Mutating a nanobody against ZapA

Target, cell division protein ZapA from Alphaproteobacteria: MAKVSVTINKRKYEIACDDGQEAHLVRLSQYVDRRVDELVAAVGQVGDARLLVMASLLVADELSEVYTELDGLRDDQRGRTPPPAASDLDRLAQRIEKIAERLETS

Starting nanobody (VHH): QVQLVESGGGLVQAGDSLRLSCAASGRTSSIHIMGWFRQAPGKERERVASILVRLGIIDYADSVKGRFTISRDNAKRTLYLQMNTLKPEDTAVYYCAAWVRSGSVYWGQGTQVTVSS

Modelled complex:
Amino acid sequence: MAKVSVTINKRKYEIACDDGQEAHLVRLSQYVDRRVDELVAAVGQVGDARLLVMASLLVADELSEVYTELDGLRDDQRGRTPPPAASDLDRLAQRIEKIAERLETS
Amino acid sequence: QVQLVESGGGLVQAGDSLRLSCAASGRTSSIHIMGWFRQAPGKERERVASILVRLGIIDYADSVKGRFTISRDNAKRTLYLQMNTLKPEDTAVYYCAAWVRSGSVYWGQGTQVTVSS
């Protein structure tokens, strides 16, 4: 069991993680923090919860586009049109909601 | 890799309307946030209105709510700002901005809006 400190909108969050996942979590948090920086520039400091929801929607929308493009490439190779990656979006959305819940109760 | 060109500014009287346009060209498919900002002489640049372009989520500064409307055309290459009931306090250079998913931000050169009393 390890802990990693990540920074979002200049606030630090301690997250418990499996050993060896620290660098990965830092990289992911930096991606999310860049989205939050862009949002703050565009809409202002409208509150951490609202900013995180908006950032989550931006990331989820990007993921939806990537899976649509990936499905197109796989269809060209295999002659099928798989359904959109809704399960991956659901998993991401659930993980984001879990993180937001922890931040509100911590 | 993104160019933004604003147009539609001018000199008008208080109470008049103007419509600003921002034409985007280049690699516009990666734009995920656009907005209008303004800067009056001697003041800091301030947000006016913004849109998360694919999601349609819009934010307005309190000073312009109910008077200004941000929108995009069907091709989503042109951002608009409809400015109604203009006041002398709205006098500024108006800038269009676009954030791309790679993390870069691009700015237009600005268009002057002058509202006389």

The site is mostly helical. On the target, Leu39, Ala42, Val43, Met54, Leu57 and Leu58 offer a nonpolar surface, and Glu38, Asp61, Glu62 and Glu65 add negative charge. The starting binder reaches it with all three CDR loops and framework Arg47. Numbering is sequential along each chain, not by an antibody scheme. All structures and binding effects here are computed rather than measured, and may be mistaken. Each mutant is built on the baseline, the best design so far, and compared with it.

Mutant 1. Once Leu55Val/Asp59Thr is introduced, the predicted interaction with the target strengthens. In CDR2, Val55 keeps leucine's contacts with target Leu57 and Asp61 and adds Leu58, while Thr59 rests against target Val43 as the aspartate did. Binder His32 and Ile33 also reach target Leu58, and binder Ile57 meets target Met54. Closer nonpolar packing and the removal of a charge beside a valine are both plausible causes, but neither mutation is tested alone. Both enter the baseline.

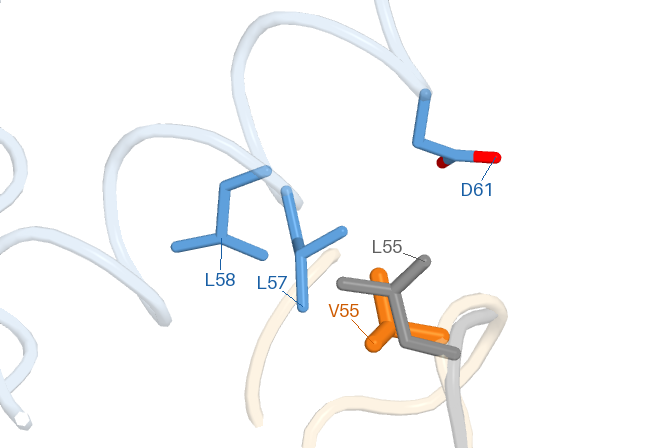
Leu55Val by target Leu57, Leu58 and Asp61, with the old binder laid onto the new pose; the old side chain is gray, the new one orange and target residues blue. In every panel, a dashed line is a polar contact in that particular model; some don't hold up in repeat predictions, and the text doesn't count them.

Mutant 2. The model predicts that Gly103Tyr strengthens the interface. With no side chain, this CDR3 glycine only grazes target Arg35 and Glu38. Tyrosine lies against target Arg34, Asp37 and Glu38 and hydrogen bonds to Asp37. Its ring can cover the nonpolar stems of charged side chains while offering a polar tip, which probably explains the gain. Tyr103 joins Val55 and Thr59 in the baseline.

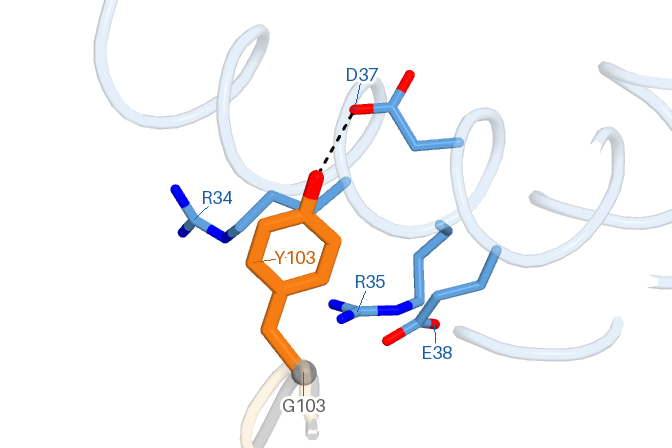
Gly103Tyr with target Arg34, Arg35, Asp37 and Glu38.

Mutant 3. The binder with Ile33Ser is predicted to fall far short of the baseline. Ile33, in CDR1, sits against target Glu38, Leu39 and Leu58. With serine the model finds no reliable binding arrangement, so there are no new contacts to read. A small polar side chain presumably cannot replace isoleucine's hydrocarbon against those leucines. Ile33 stays.

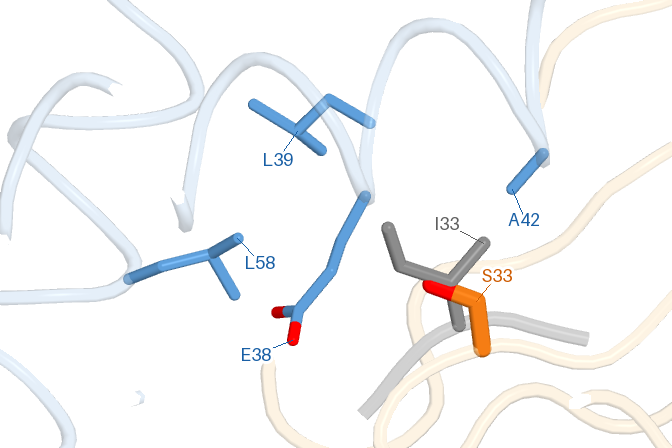
Ile33Ser with target Glu38, Leu39, Ala42 and Leu58.

Mutant 4. With Leu52Pro/Arg54Lys in place, the modelled interaction weakens sharply, and the binder can no longer be placed with confidence. In the baseline's CDR2, Leu52 covers target Leu39, Met54 and Leu58, and Arg54 touches target Asp61 and Glu65, forming a salt bridge with Asp61. Proline constrains the backbone, and lysine keeps the charge but loses arginine's broad hydrogen-bonding head. This pair alone cannot apportion the loss, and neither mutation is kept.

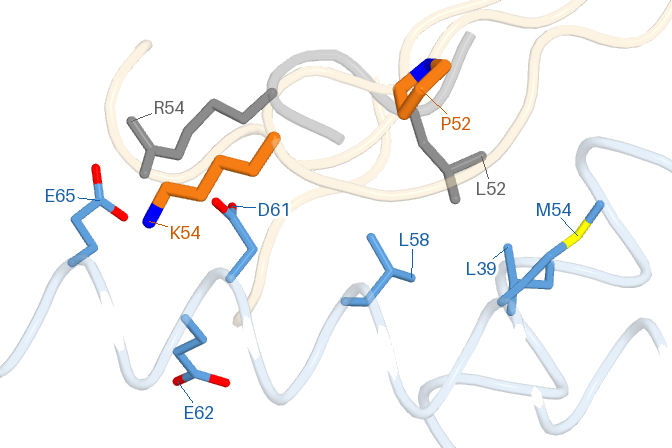
Leu52Pro/Arg54Lys laid onto the earlier design's pose, with target Leu39, Met54, Leu58, Asp61, Glu62 and Glu65.

Mutant 5. According to the model, Arg54Trp/Thr59Asp greatly weakens the interface, leaving no dependable pose. Tryptophan cannot reproduce the salt bridge from Arg54 to target Asp61, and aspartate puts a charge back where Thr59 meets target Val43. The starting binder docks with Asp59, so suspicion leans toward the tryptophan, though its effect is not isolated. The baseline stands.

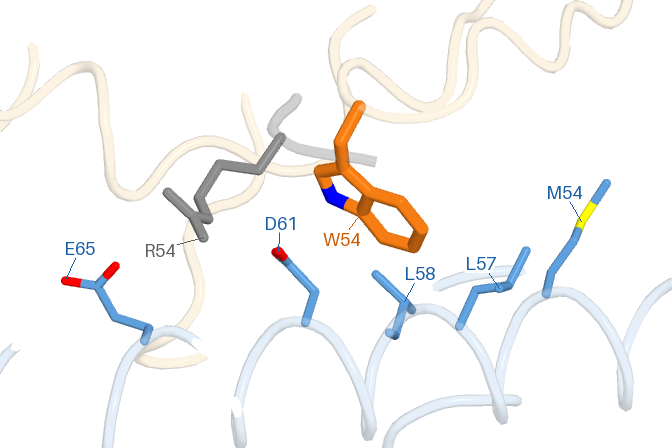
Arg54Trp with target Met54, Leu57, Leu58, Asp61 and Glu65.

Mutant 6. The binder carrying Leu52Asn is expected to underperform the baseline by a wide margin, and it gets no credible placement. Asparagine is close to leucine in size, but brings a polar amide to the spot facing target Leu39, Met54 and Leu58. Those side chains offer it little hydrogen bonding in return for shedding water, a likely cost. Leu52 remains.

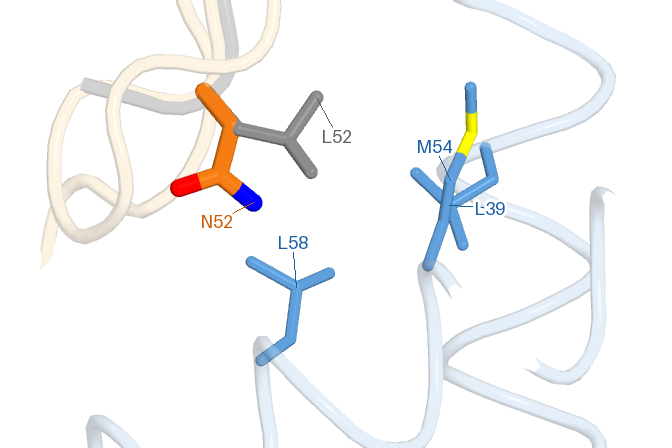
Leu52Asn laid onto the earlier design's pose, with target Leu39, Met54 and Leu58.

Mutant 7. After Thr59Met, the predicted interaction persists essentially unaltered. Methionine touches target Val43 just as threonine does, and its extra length finds no further steady partner. The position appears to have room for a longer uncharged side chain without rewarding it. The baseline keeps Thr59.

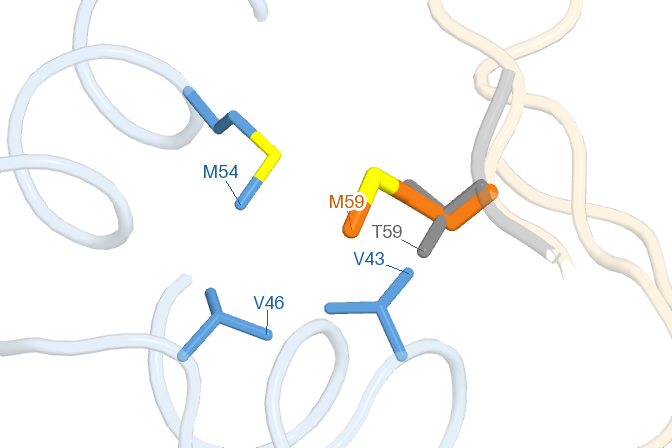
Thr59Met with target Val43, Val46 and Met54.

Mutant 8. The model has Ser29His/His32Gly weakening the interface severely. In CDR1, His32 lies against target Arg35 and Leu58 and hydrogen bonds to Glu38, whereas glycine only brushes Leu58. His29 skims target Glu65, where serine had no steady contact. Binder Ile33 gains target Ala42, but the Arg101 salt bridge to target Asp61 and the Tyr103 hydrogen bond to target Asp37 disappear. Losing His32 is the likelier cause, although the mutations come together. Both are dropped.

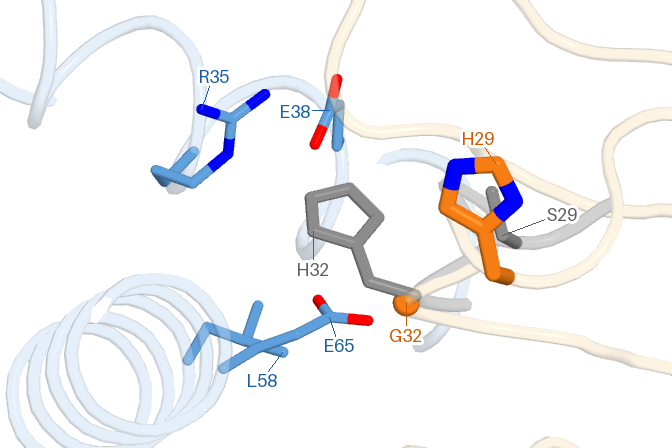
Ser29His/His32Gly with target Arg35, Glu38, Leu58 and Glu65.

Mutant 9. The binder with Leu52Pro alone is predicted to trail the baseline badly, with no trustworthy pose. Proline is nonpolar, but its ring folds back onto the backbone, so it probably cannot cover target Leu39, Met54 and Leu58 and may distort CDR2. It is enough by itself to produce a loss like that of mutant 4, which therefore says little about Lys54. Leucine is retained.

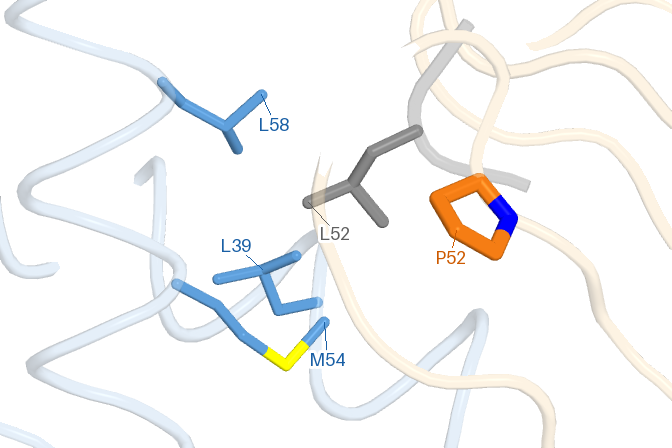
Leu52Pro with target Leu39, Met54 and Leu58.

Mutant 10. Once Ser50Leu/Trp99Phe is introduced, the computed interaction weakens drastically, and no convincing complex emerges. In CDR2, Ser50 touches target Ala42 and hydrogen bonds to its backbone, while Trp99 in CDR3 covers target Glu38, Ala41 and Ala42. Leucine removes the hydroxyl and adds bulk, and phenylalanine offers a smaller ring. Either could spoil the close approach that the target's alanines allow, and neither is carried forward.

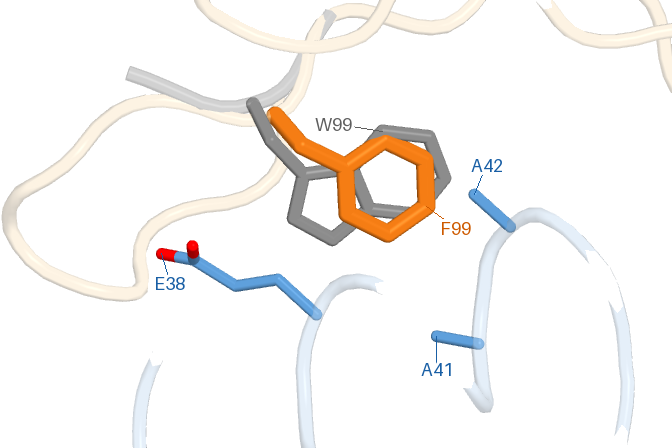
Trp99Phe laid onto the earlier design's pose, with target Glu38, Ala41 and Ala42.

Mutant 11. Modelling indicates that His32Pro weakens the interface greatly. Like glycine before it, proline makes only glancing contact with target Leu58, giving up histidine's contact with Arg35 and hydrogen bond to Glu38. Binder Tyr103 also leaves target Asp37 and picks up Arg35. This single mutation shows that position 32 matters, probably because histidine supplies both a packing surface and a polar partner. His32 stays.

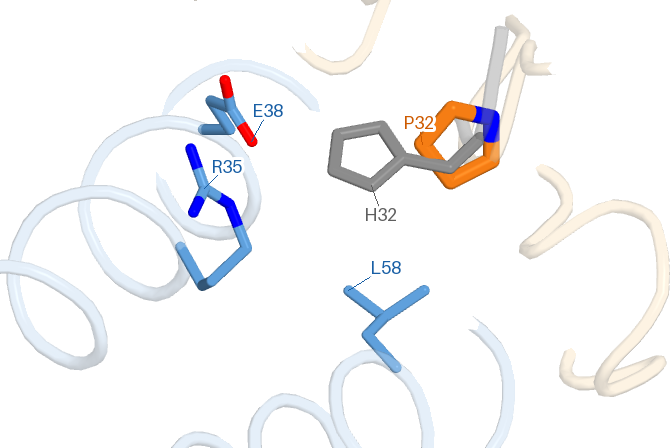
His32Pro with target Arg35, Glu38 and Leu58.

Mutant 12. The binder bearing Tyr103Trp is predicted to bind far less well than the baseline. Tryptophan still touches target Arg34 and Glu38 and adds Tyr31 and Arg35, but loses Asp37 and the hydrogen bond to it. Aromatic bulk is evidently not enough, and tyrosine's shape and hydroxyl seem to suit this spot better. Tyr103 is kept.

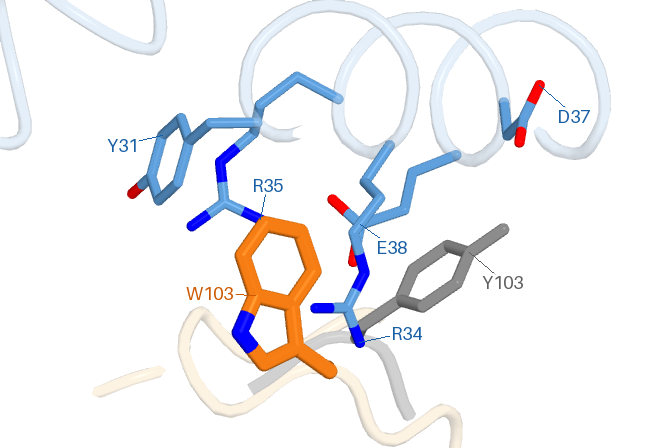
Tyr103Trp with target Tyr31, Arg34, Arg35, Asp37 and Glu38.

Mutant 13. With Leu52Val/Tyr103Asn, the predicted interaction weakens steeply. Valine holds on to target Leu58 but misses Leu39 and Met54, and asparagine scarcely reaches target Arg34, Arg35 and Glu38. Binder Arg47 trades its contact with target Ala42 for hydrogen bonds to the backbone of Val40 and Ala41, while binder Arg101 loses its salt bridge to target Asp61. Both replacements look too short, though their shares are unknown. The baseline is unchanged.

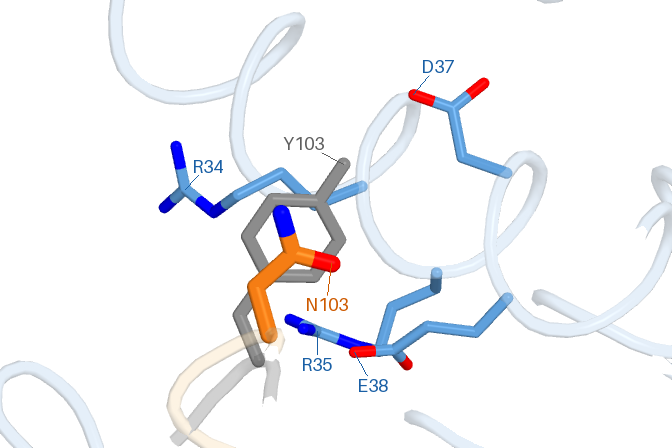
Tyr103Asn with target Arg34, Arg35, Asp37 and Glu38.

Mutant 14. The model predicts that Ser104Met weakens the interface, though less drastically than the preceding losses. This CDR3 serine lightly touches target Glu38, and methionine has no steady target contact. Next door, binder Tyr103 loses its packing and hydrogen bond with target Asp37 and meets Arg35 instead. The cost thus seems indirect, arising from how the loop presents its tyrosine. Ser104 remains.

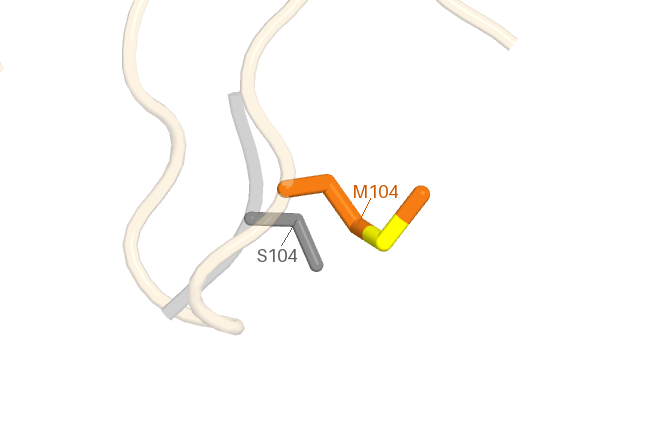
Ser104Met, with no target residue close enough to be drawn.

Mutant 15. The binder with Arg54Lys/Tyr103Gln is expected to fall well below the baseline. Lysine still touches target Asp61 and Glu65, but its salt bridge goes to Glu65 instead of Asp61. Glutamine just grazes target Glu38, without tyrosine's hold on Arg34 and Asp37, and binder His32 loses target Arg35. The missing ring is a plausible cause, but the shifted salt bridge may contribute. Neither mutation is adopted.

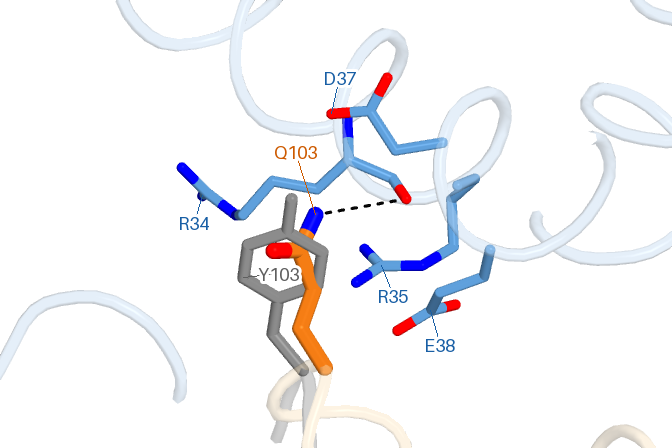
Tyr103Gln with target Arg34, Arg35, Asp37 and Glu38.

Mutant 16. Once Ser29Leu/Arg54Ser is made, the modelled interaction weakens greatly. Binder position 29 has no steady target contact before or after. Ser54 hydrogen bonds to target Asp61 but gives up the salt bridge and the packing against Asp61 and Glu65, and binder Arg47 loses target Gly44. A short neutral side chain probably substitutes poorly for arginine beside these acids, although an effect of Leu29 cannot be excluded. The baseline holds.

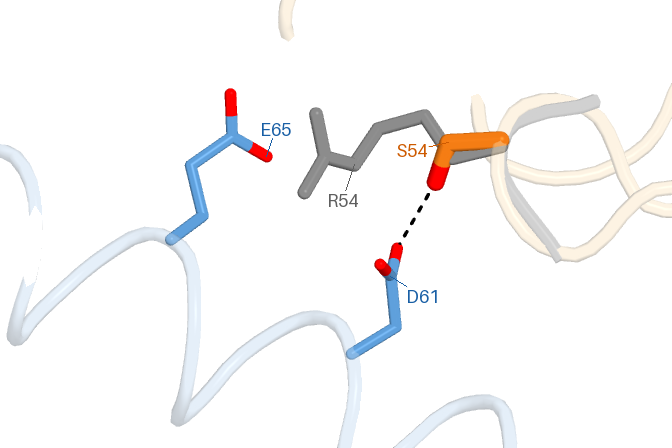
Arg54Ser with target Asp61 and Glu65.

Mutant 17. In the model, Arg101Thr weakens the interface sharply. Binder Arg101, in CDR3, forms salt bridges with target Asp61 and Glu65 and lies against Glu62. Threonine has neither the charge nor the reach, and merely brushes target Arg35. Binder His32 also loses target Leu58, and binder Tyr103 loses target Asp37, suggesting that the arginine helps position the wider interface. Arg101 stays.

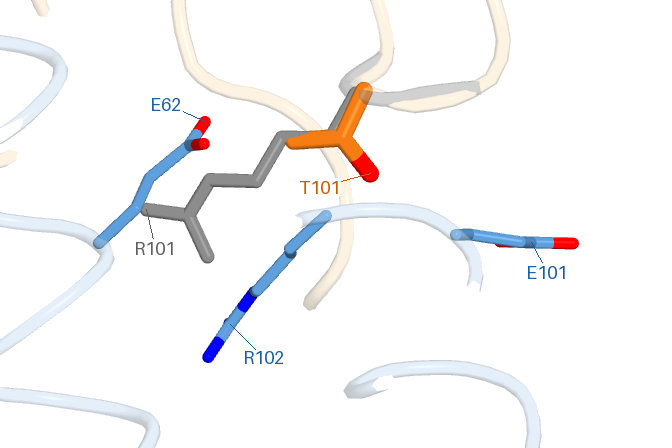
Arg101Thr by target Glu62, Glu101 and Arg102, with the old binder laid onto the new pose.

Mutant 18. The binder with Ser29Gln is predicted to roughly match the baseline. Neither serine nor glutamine makes steady contact with the target, which fits a position outside the interface. This tolerance adds indirect support for attributing the losses in mutants 8 and 16 to binder positions 32 and 54. With nothing gained, Ser29 is kept.

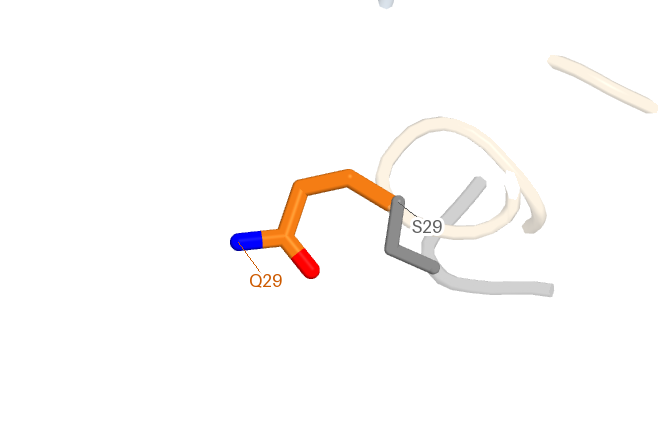
Ser29Gln, with no target residue near enough to be shown.

Mutant 19. When Leu52Ile is introduced, the predicted interaction weakens greatly. Isoleucine touches the same target residues as leucine, namely Leu39, Met54 and Leu58, so the contacts do not explain the loss. Branching nearer the backbone may worsen the fit or strain CDR2, but that is conjecture. Leu52 is retained.

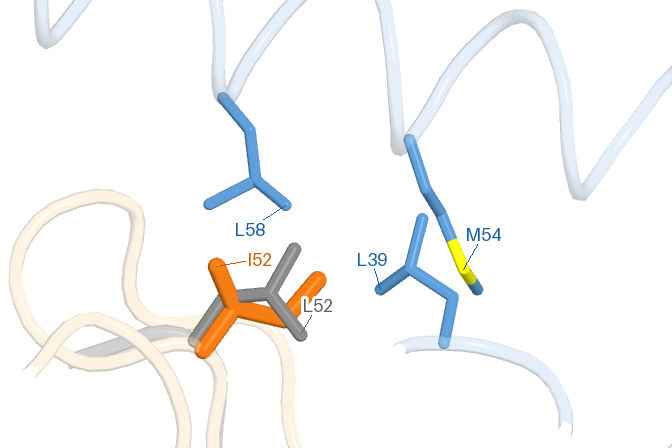
Leu52Ile with target Leu39, Met54 and Leu58.

The best design overall is mutant 2, which carries Leu55Val/Asp59Thr/Gly103Tyr. It is predicted to bind better than the start, with moderate confidence in the modelled interface.

Final sequence: QVQLVESGGGLVQAGDSLRLSCAASGRTSSIHIMGWFRQAPGKERERVASILVRVGIITYADSVKGRFTISRDNAKRTLYLQMNTLKPEDTAVYYCAAWVRSYSVYWGQGTQVTVSS

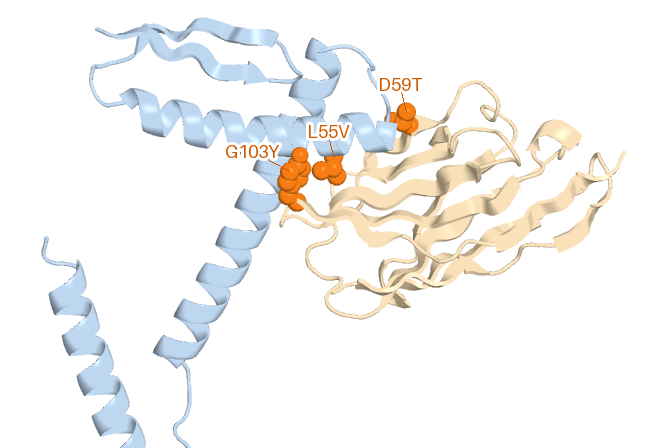
The whole final complex, with the target pale blue, the binder pale orange and the side chains that differ from the start as orange spheres.

The predictions favor well-fitted nonpolar side chains over target Leu39, Met54, Leu57 and Leu58: binder Ile33 and specifically Leu52, supported by Val55 and Ile57. Against target Val43, threonine and methionine serve about equally at binder position 59. Ser50 and Trp99 hold the region around target Ala42, though they are only tested together.

At the acidic patch of target Asp61, Glu62 and Glu65, the predictions favor long, positively charged side chains, with direct evidence for binder Arg101 and only combined mutations behind Arg54. Near target Arg34, Arg35, Asp37 and Glu38, they favor rings that also hydrogen bond: binder His32 to Glu38 and binder Tyr103 to Asp37, with the small Ser104 beside it.

The changes to avoid, on these predictions, are polar residues at binder positions 33 and 52, proline at 32 or 52, loss of either interface arginine in the CDRs, and a bulky residue at 104. Even the conservative-looking Leu52Ile and Tyr103Trp are disfavored, so this site appears to need the particular shape of a side chain as well as its chemistry.